Substitutions in an antibody against a winged helix-turn-helix regulator

The target was a winged helix-turn-helix transcriptional regulator from unclassified Theionarchaea, possibly one domain of the full protein. Its site spanned helices, a loop and neighboring strands, mixing hydrophobic and charged side chains.

Target sequence: MTEKEEEECIKILHSKPSWKMLKYLFQNGTARYKDFTLFASTYTLNKRLKEFLKYNLIQHRFVKADTRKEWYELTDKGREIFLLLRKTIAIMEEKEEDEITGKNVISEK

Starting antibody Fv: VH: EVQLVESGGGLVQPGGSLRLSCAASGFTVEDYYIHWVRQAPGKGLEWVGAIRAIVGEINYADSVKGRFTISADTSKNTAYLQMNSLRAEDTAVYYCARGLPPQSKLAIGYWGQGTLVTVSS VL: DIQMTQSPSSLSASVGDRVTITCRASQVVLLFLAWYQQKPGKAPKLLIYAAFLLQSGVPSRFSGSGSGTDFTLTISSLQPEDFATYYCQQERSYPLTFGQGTKVEIK

Computed backbone of the complex, before any changes:
Amino acid sequence: MTEKEEEECIKILHSKPSWKMLKYLFQNGTARYKDFTLFASTYTLNKRLKEFLKYNLIQHRFVKADTRKEWYELTDKGREIFLLLRKTIAIMEEKEEDEITGKNVISEK
Amino acid sequence: EVQLVESGGGLVQPGGSLRLSCAASGFTVEDYYIHWVRQAPGKGLEWVGAIRAIVGEINYADSVKGRFTISADTSKNTAYLQMNSLRAEDTAVYYCARGLPPQSKLAIGYWGQGTLVTVSS
Amino acid sequence: DIQMTQSPSSLSASVGDRVTITCRASQVVLLFLAWYQQKPGKAPKLLIYAAFLLQSGVPSRFSGSGSGTDFTLTISSLQPEDFATYYCQQERSYPLTFGQGTKVEIK
């Protein structure tokens, strides 16, 4: 993997629109295009959707009986990546038990 | 308020059939995975299967494949477990349950009260 | 299929004790693991999902940790109402599978 490829993935996953879009999908299960429009400009939104599809983080679904009913949803890979991001944030926000001094009863060392 | 209510349990002979119902309220069955989980008397939990009705995705445990069929009727907001070729080892309390996030199999957040199925001569 | 093995099968502890229950998966499940509490005659109750996320309404004395194949449920200070059987379940791949359970008895 080249440094350019690594930087591309980091940029995609850590942008503010990407976080908001992935979080929305995780919490709501599905999204239509318009559900994302509050998170980014049309240009950025379209770019992120293409990138998410390219890396198989989301998939586009529809009901055959009514092609006007369509949505985006996380793939299993997208769900895995979102949870890893959530865990990363939780670790960053986690206070060391010794630094909390008398606030936690789980560990005092 | 999210509720799931199982019904249809009872006594049945080996080789017989039984259909369990899972009536849902407070949410639309099509928006969530509905799971079936069973527990034999004095034993642990065993996942039986799940349905994602919006796309017709259904999955089963190996122990019940070919004998059990999960379905949903969105007009009645109800899921079903059709059990055929029942065996003594199918004796259990059967729970229906809903996934926590919409359209995700992640976490089984809401459970019914269970219905007892006894397979005995 | 992914097999889930809990340890111990049962334990006795006093009110106020720190209790730790472990769960091991036969294959990598990443963070896709849930913990349930079940009291006699009742349906299971979700405690922890995604290995570390506390379900709404669950007391903060419950916590989950681990990733990959080895997971832990911790009760920081055991209370009388925590008498129950605890189950882990992997959520990564079908069939979704439960551990055999850990019975916690209060002395």

All structures and binding effects here were computed rather than measured, and may be mistaken. Numbering runs sequentially along each chain, not by an antibody scheme.

Initially, heavy-chain CDR-H2 lay against target strand residues R61, W71 and E73, while CDR-H3 reached from target F26 and T30 to D76 and R79. The light chain covered the target helix around L83. Each step was compared with the parent, the best design up to that point.

Step 1 assessed heavy-chain R52E/L106I with light-chain L31Q, and the variant was predicted to fall far short of the parent. It could not be placed reliably on the target. Heavy-chain R52 had formed a salt bridge with target E73, which glutamate would probably repel, and light-chain L31 had covered target L83 and L84, a poor setting for a polar amide. No single substitution could be blamed.

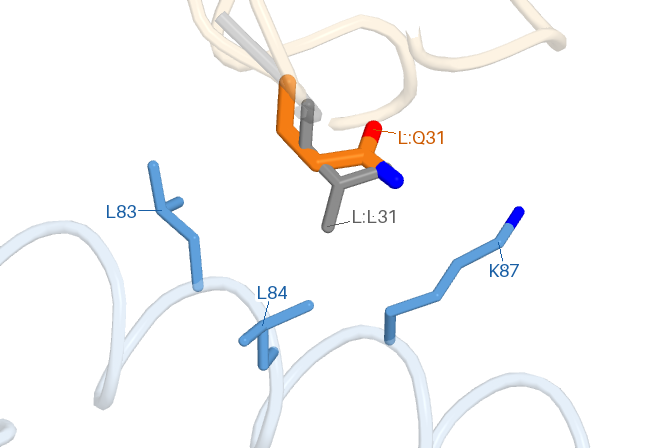
Light-chain L31Q is shown with the old side chain gray, the new one orange, and target L83, L84 and K87 blue. In every panel, a dashed line is a polar contact in that particular model; a bond that most other predictions lack is treated as absent in the text.

In step 2, heavy-chain I54V/V55L with light-chain F32M seemingly left predicted affinity about the same, so the parent stayed. Both heavy-chain positions still touched target W71, and the methionine kept phenylalanine's contacts with target R79, E80 and L83. These positions appeared to tolerate modest exchanges among hydrophobic side chains.

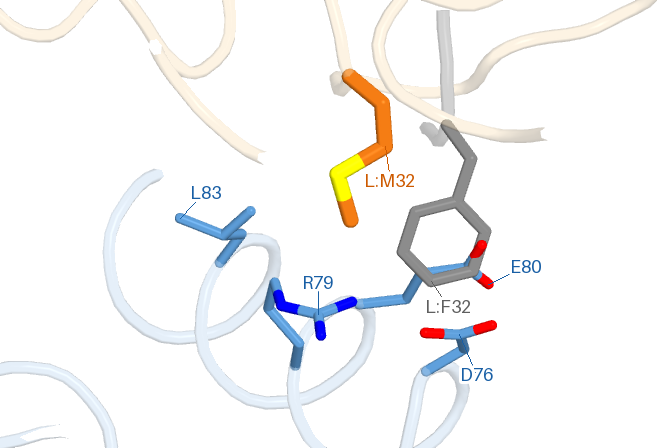
Light-chain F32M is shown beside target D76, R79, E80 and L83.

In step 3, predicted binding with heavy-chain S104N and light-chain F32M/E91D improved, making this the new parent. Heavy-chain N104 only grazed target F26 and R79. Light-chain M32 lay against target E80 and L83 but lacked the old R79 contact, and light-chain position 91 had no stable partner before or after. These contacts did not explain the gain.

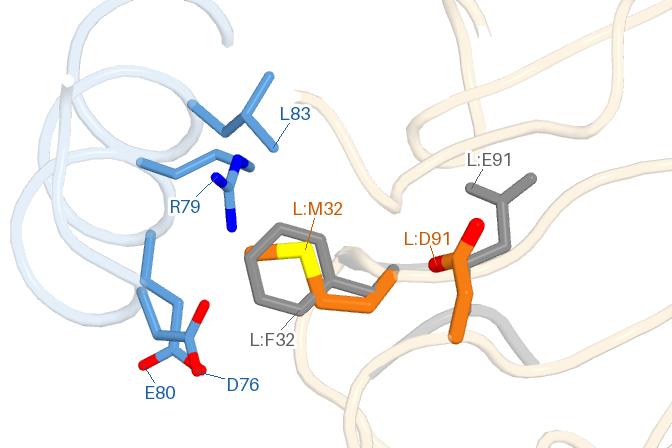
Light-chain F32M/E91D is shown with target D76, R79, E80 and L83.

Heavy-chain Q103M/L106E, in step 4, was expected to lower affinity and was dropped. Methionine reached target T30 and W71 but lost glutamine's hydrogen bond to the target G29 backbone. Glutamate gained a salt bridge with target R79 but gave up leucine's contacts with target F26 and L83. The new charge pair apparently did not repay those losses.

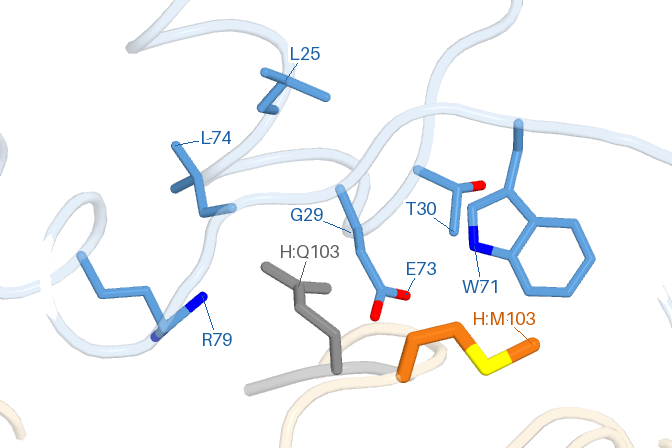
Heavy-chain Q103M is shown among target G29, T30, W71 and E73.

In step 5's variant, heavy-chain V55L/Q103R with light-chain Y49A, the modelled interaction was weakened. The antibody shifted, heavy-chain position 55 lost target W71, and arginine lacked the hydrogen bond to target G29. Alanine also removed an aromatic ring from against target F26. Any of these losses could have contributed.

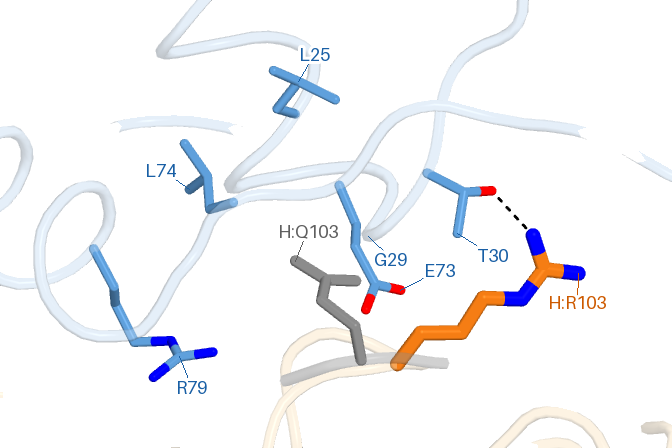
Heavy-chain Q103R is shown near target G29, T30 and E73.

For predicted binding, step 6's heavy-chain R52S with light-chain L31K was severely detrimental. No dependable bound arrangement emerged. Serine could not replace the salt bridge to target E73, and lysine brought a positive charge to where leucine had met target L83, L84 and the similarly charged K87. Both were plausible costs.

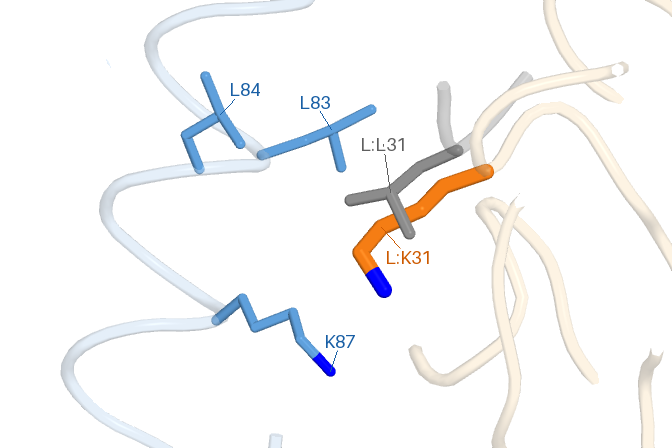
Light-chain L31K is shown beside target L83, L84 and K87.

Step 7 assessed heavy-chain V55R with light-chain L31M, which greatly underperformed the parent in the prediction. Again the antibody's placement was uncertain. Valine had rested on target R61 and W71, so arginine there may have been repelled by R61. Methionine, though hydrophobic, may also have fitted the target helix less well than branched leucine.

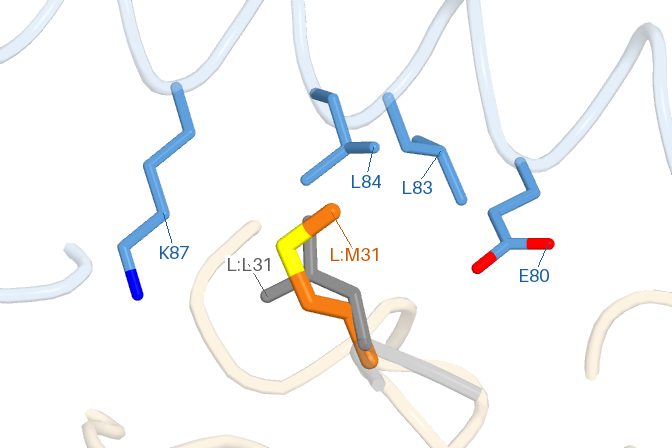
Light-chain L31M is shown beside target E80, L83, L84 and K87.

In step 8, heavy-chain L106I with light-chain L30Y/L53V appeared to give far lower computed affinity. Isoleucine kept target R79 but lost F26 and L83, valine scarcely reached target R86, and tyrosine retained target E80. The antibody moved and other light-chain contacts disappeared, suggesting that changes in shape can unsettle an interface even without changes in charge.

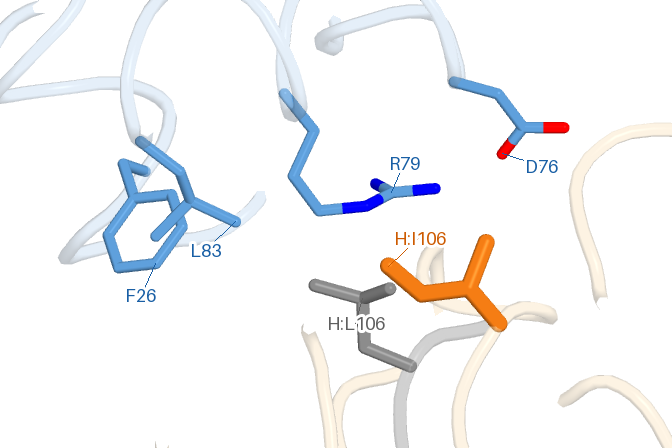
Heavy-chain L106I is shown among target F26, D76, R79 and L83.

In step 9, modelled binding with heavy-chain P101A and light-chain L30M improved, and both were carried forward. Alanine only brushed target F26 and Q27, and methionine touched target E80 less than leucine had. Nearby, some contacts were lost, but heavy-chain P102 and Q103 settled against target N28 and T30, and heavy-chain N104 hydrogen-bonded to the target F26 backbone. Removing a rigid proline may have let the loop adjust, although that substitution was not tested alone.

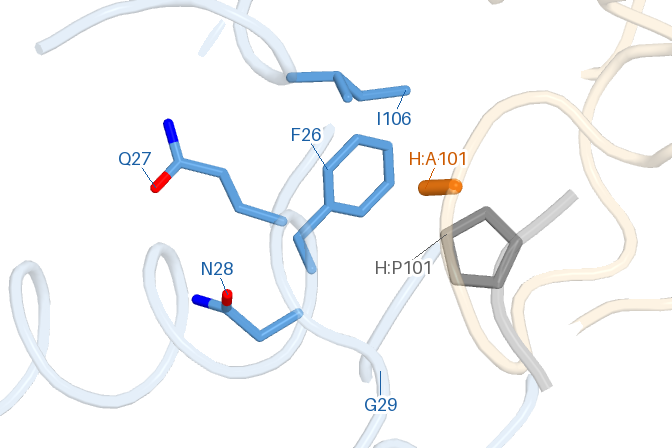
Heavy-chain P101A is shown near target F26, Q27, N28 and G29.

Heavy-chain A101L/Q103N, in step 10, was expected to leave affinity about level and was not adopted. Leucine made fuller contact with target F26, while the shorter amide still met target G29 and T30. The antibody shifted and heavy-chain N104 gained a hydrogen bond to target R79, but heavy-chain K105 also approached that like charge, perhaps offsetting the gains.

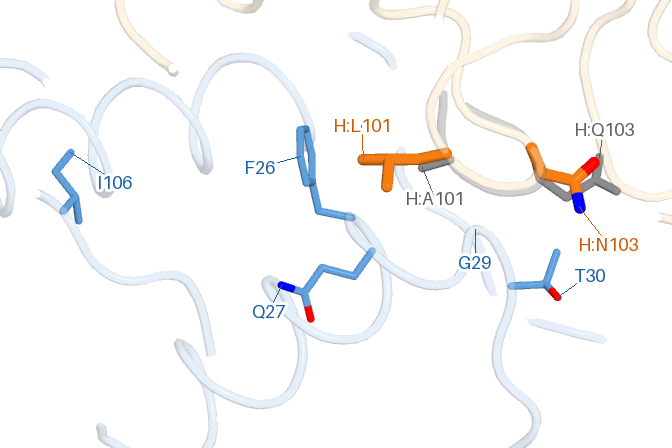
Heavy-chain A101L/Q103N is shown beside target F26, Q27, G29 and T30.

In step 11's variant, heavy-chain A101L/Q103N/G109A, the predicted interaction was preserved, and the parent stayed. Leucine met target F26 and Q27, asparagine kept target G29 and T30, and heavy-chain position 109 still had no lasting contact. A new backbone hydrogen bond between heavy-chain P102 and target G29 brought no evident net benefit.

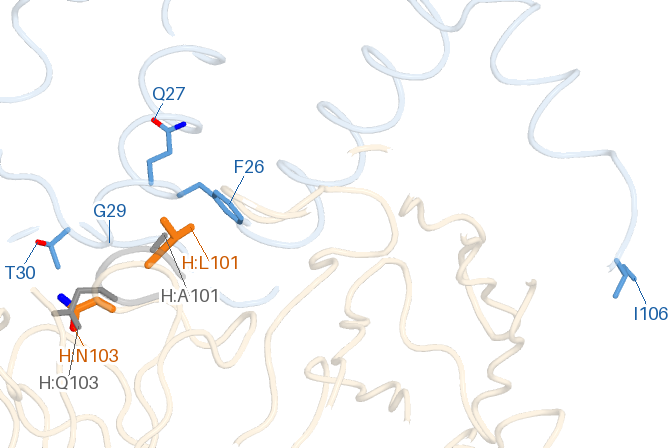
Heavy-chain A101L/Q103N is shown with target F26, Q27, G29 and T30.

For computed binding, step 12's heavy-chain I54Y with light-chain F52V/S56L was highly detrimental. Tyrosine kept target W71 and added K69, while light-chain position 56 stayed off the interface. Valine, however, lost all of phenylalanine's contacts with target R86, K87 and A90. A broad ring can cover the hydrocarbon stems of arginine and lysine, so its removal was the likeliest cause.

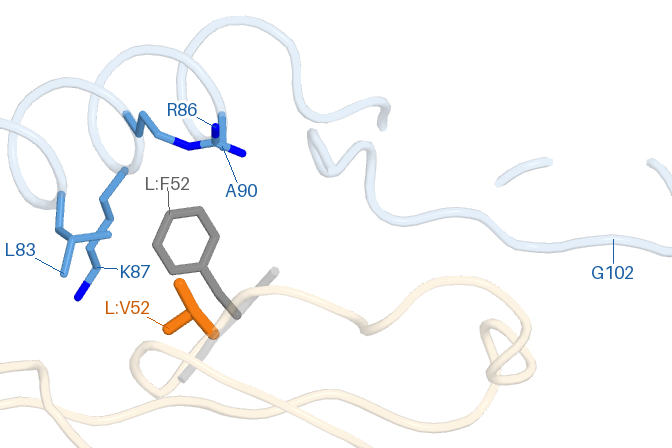
Light-chain F52V is shown beside target L83, R86, K87 and A90.

Step 13 assessed light-chain Y49G/L54P, which was predicted to underperform the parent. Tyrosine had only skimmed target F26, and neither replacement held a target contact. Direct contacts explained little, though flexible glycine and restrictive proline might have disturbed the backbone around light-chain F52.

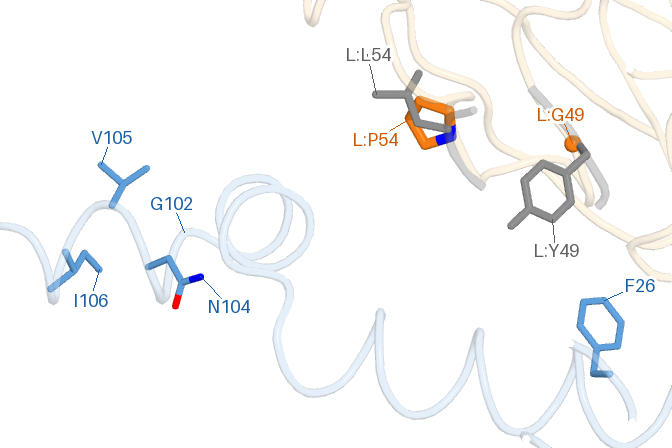
Light-chain Y49G/L54P is shown with target F26, N104, V105 and I106.

In step 14, heavy-chain A101L/Q103N with light-chain L96W seemingly raised predicted affinity, and the variant became the parent. As in step 10, the antibody shifted, leucine met target F26, asparagine kept target G29 and T30, and heavy-chain N104 hydrogen-bonded to target R79. The heavy-chain pair alone had been neutral, so the comparison pointed to light-chain L96W, at least in this combination. Tryptophan made no stable target contact and may have acted indirectly, perhaps by supporting CDR-H3 where the two chains meet.

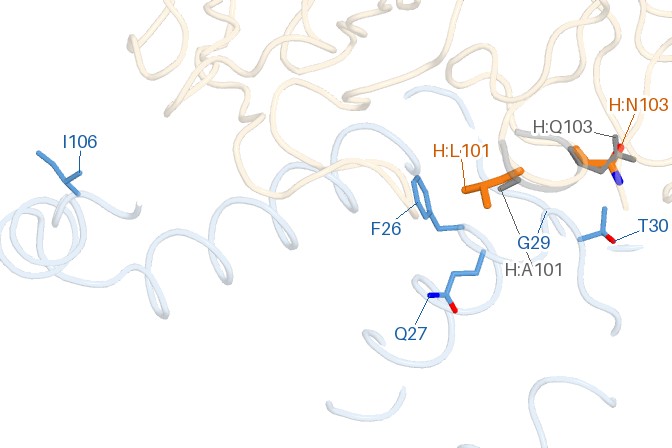
Heavy-chain A101L/Q103N is shown near target F26, Q27, G29 and T30.

In step 15, predicted binding with heavy-chain R52I and light-chain R92L worsened. The arginines had formed salt bridges with target E73 and E80, respectively, and neither hydrophobic replacement engaged the target. New hydrogen bonds from heavy-chain N103 to target G29 and E73 apparently could not compensate.

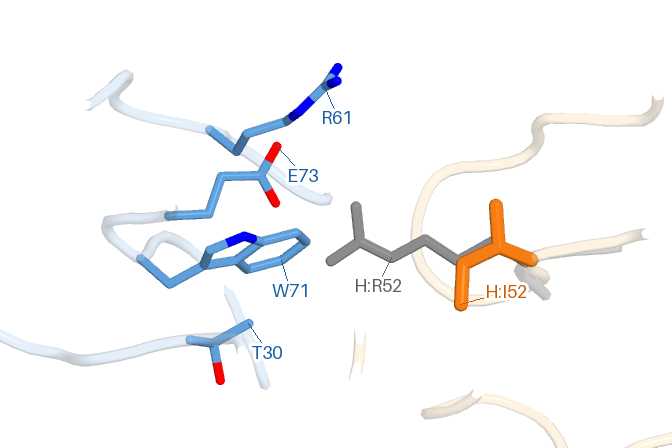
Heavy-chain R52I is shown among target T30, R61, W71 and E73.

Heavy-chain V55Y/N104Q/K105L, in step 16, was expected to lower affinity sharply. Tyrosine added hydrogen bonds to target W71 and E73, but the longer glutamine lost asparagine's bonds to target F26 and R79. Leucine bonded to target R79 through its backbone but could not keep lysine's salt bridge with target D76. The CDR-H3 losses probably outweighed the additions.

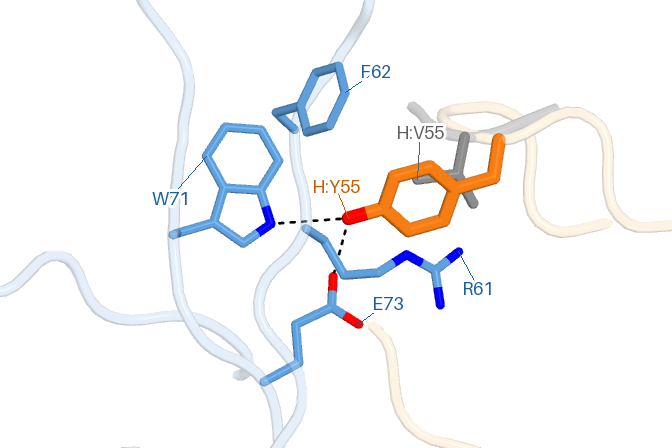
Heavy-chain V55Y is shown beside target R61, F62, W71 and E73.

In step 17's variant, heavy-chain P102I/K105N, the modelled interaction was greatly weakened. Isoleucine touched target N28 more fully than proline had, but neutral asparagine lost the salt bridge to target D76. The antibody also moved, and heavy-chain L106 left target F26. Both the missing charge and an altered loop shape could have mattered.

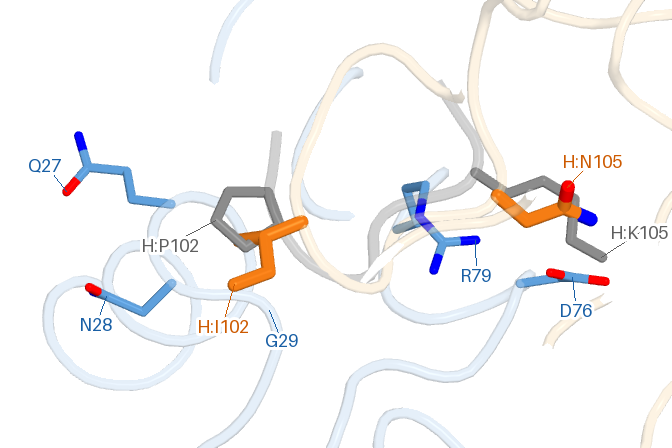
Heavy-chain P102I/K105N is shown with target N28, D76 and R79.

For predicted binding, step 18's heavy-chain P102R/N104S/K105G was strongly detrimental. Arginine, like proline, only grazed the target around N28. Serine kept the hydrogen bond to target R79 but not that to F26, and glycine abandoned target D76. Every variant lacking heavy-chain K105 had fared far worse, implicating its salt bridge without isolating it.

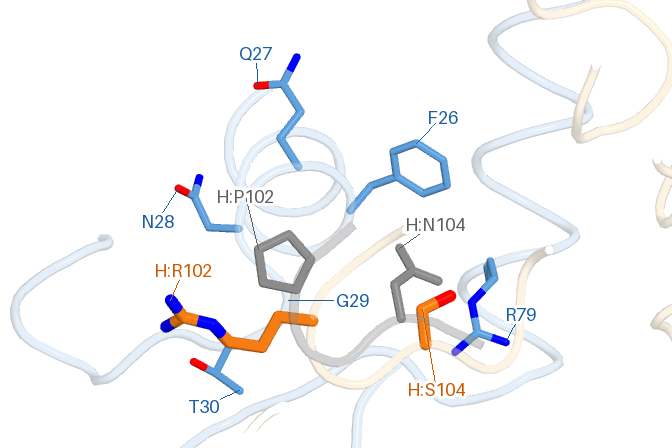
Heavy-chain P102R/N104S is shown near target F26, N28, G29 and R79.

The best design came from step 14 and was predicted to bind far better than the start. It carried heavy-chain P101L/Q103N/S104N and light-chain L30M/F32M/E91D/L96W.

Final sequence: VH: EVQLVESGGGLVQPGGSLRLSCAASGFTVEDYYIHWVRQAPGKGLEWVGAIRAIVGEINYADSVKGRFTISADTSKNTAYLQMNSLRAEDTAVYYCARGLLPNNKLAIGYWGQGTLVTVSS VL: DIQMTQSPSSLSASVGDRVTITCRASQVVMLMLAWYQQKPGKAPKLLIYAAFLLQSGVPSRFSGSGSGTDFTLTISSLQPEDFATYYCQQDRSYPWTFGQGTKVEIK

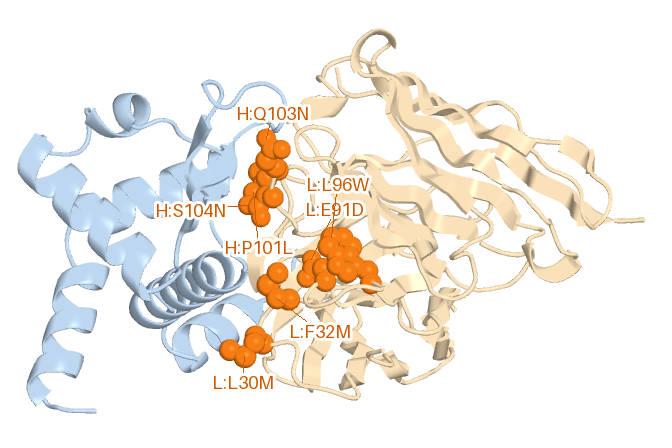
The whole final complex is shown with the target pale blue, the antibody pale orange, and side chains differing from the start as orange spheres.

Overall, the predictions favored hydrophobic cover in three areas. Aliphatic heavy-chain I54 and V55 suited target W71, and heavy-chain L101 and L106 met target F26. Light-chain L31, M32, A50, L53 and aromatic F52 covered the target helix from E80 to A90. Around these patches, the predictions favored positive partners for the target's acids: heavy-chain R52 for E73, heavy-chain K105 for D76, and light-chain R92 for E80. Short amides fitted heavy-chain positions 103 and 104, the latter bonding to target F26 and R79, and tryptophan was preferred at light-chain 96 despite making no direct contact.

The predictions disfavored variants that removed those positive charges, replaced light-chain L31 or heavy-chain L106, shrank light-chain Y49 or F52, or put a charge on a hydrophobic patch. Because these substitutions came in groups, each warning remained an inference.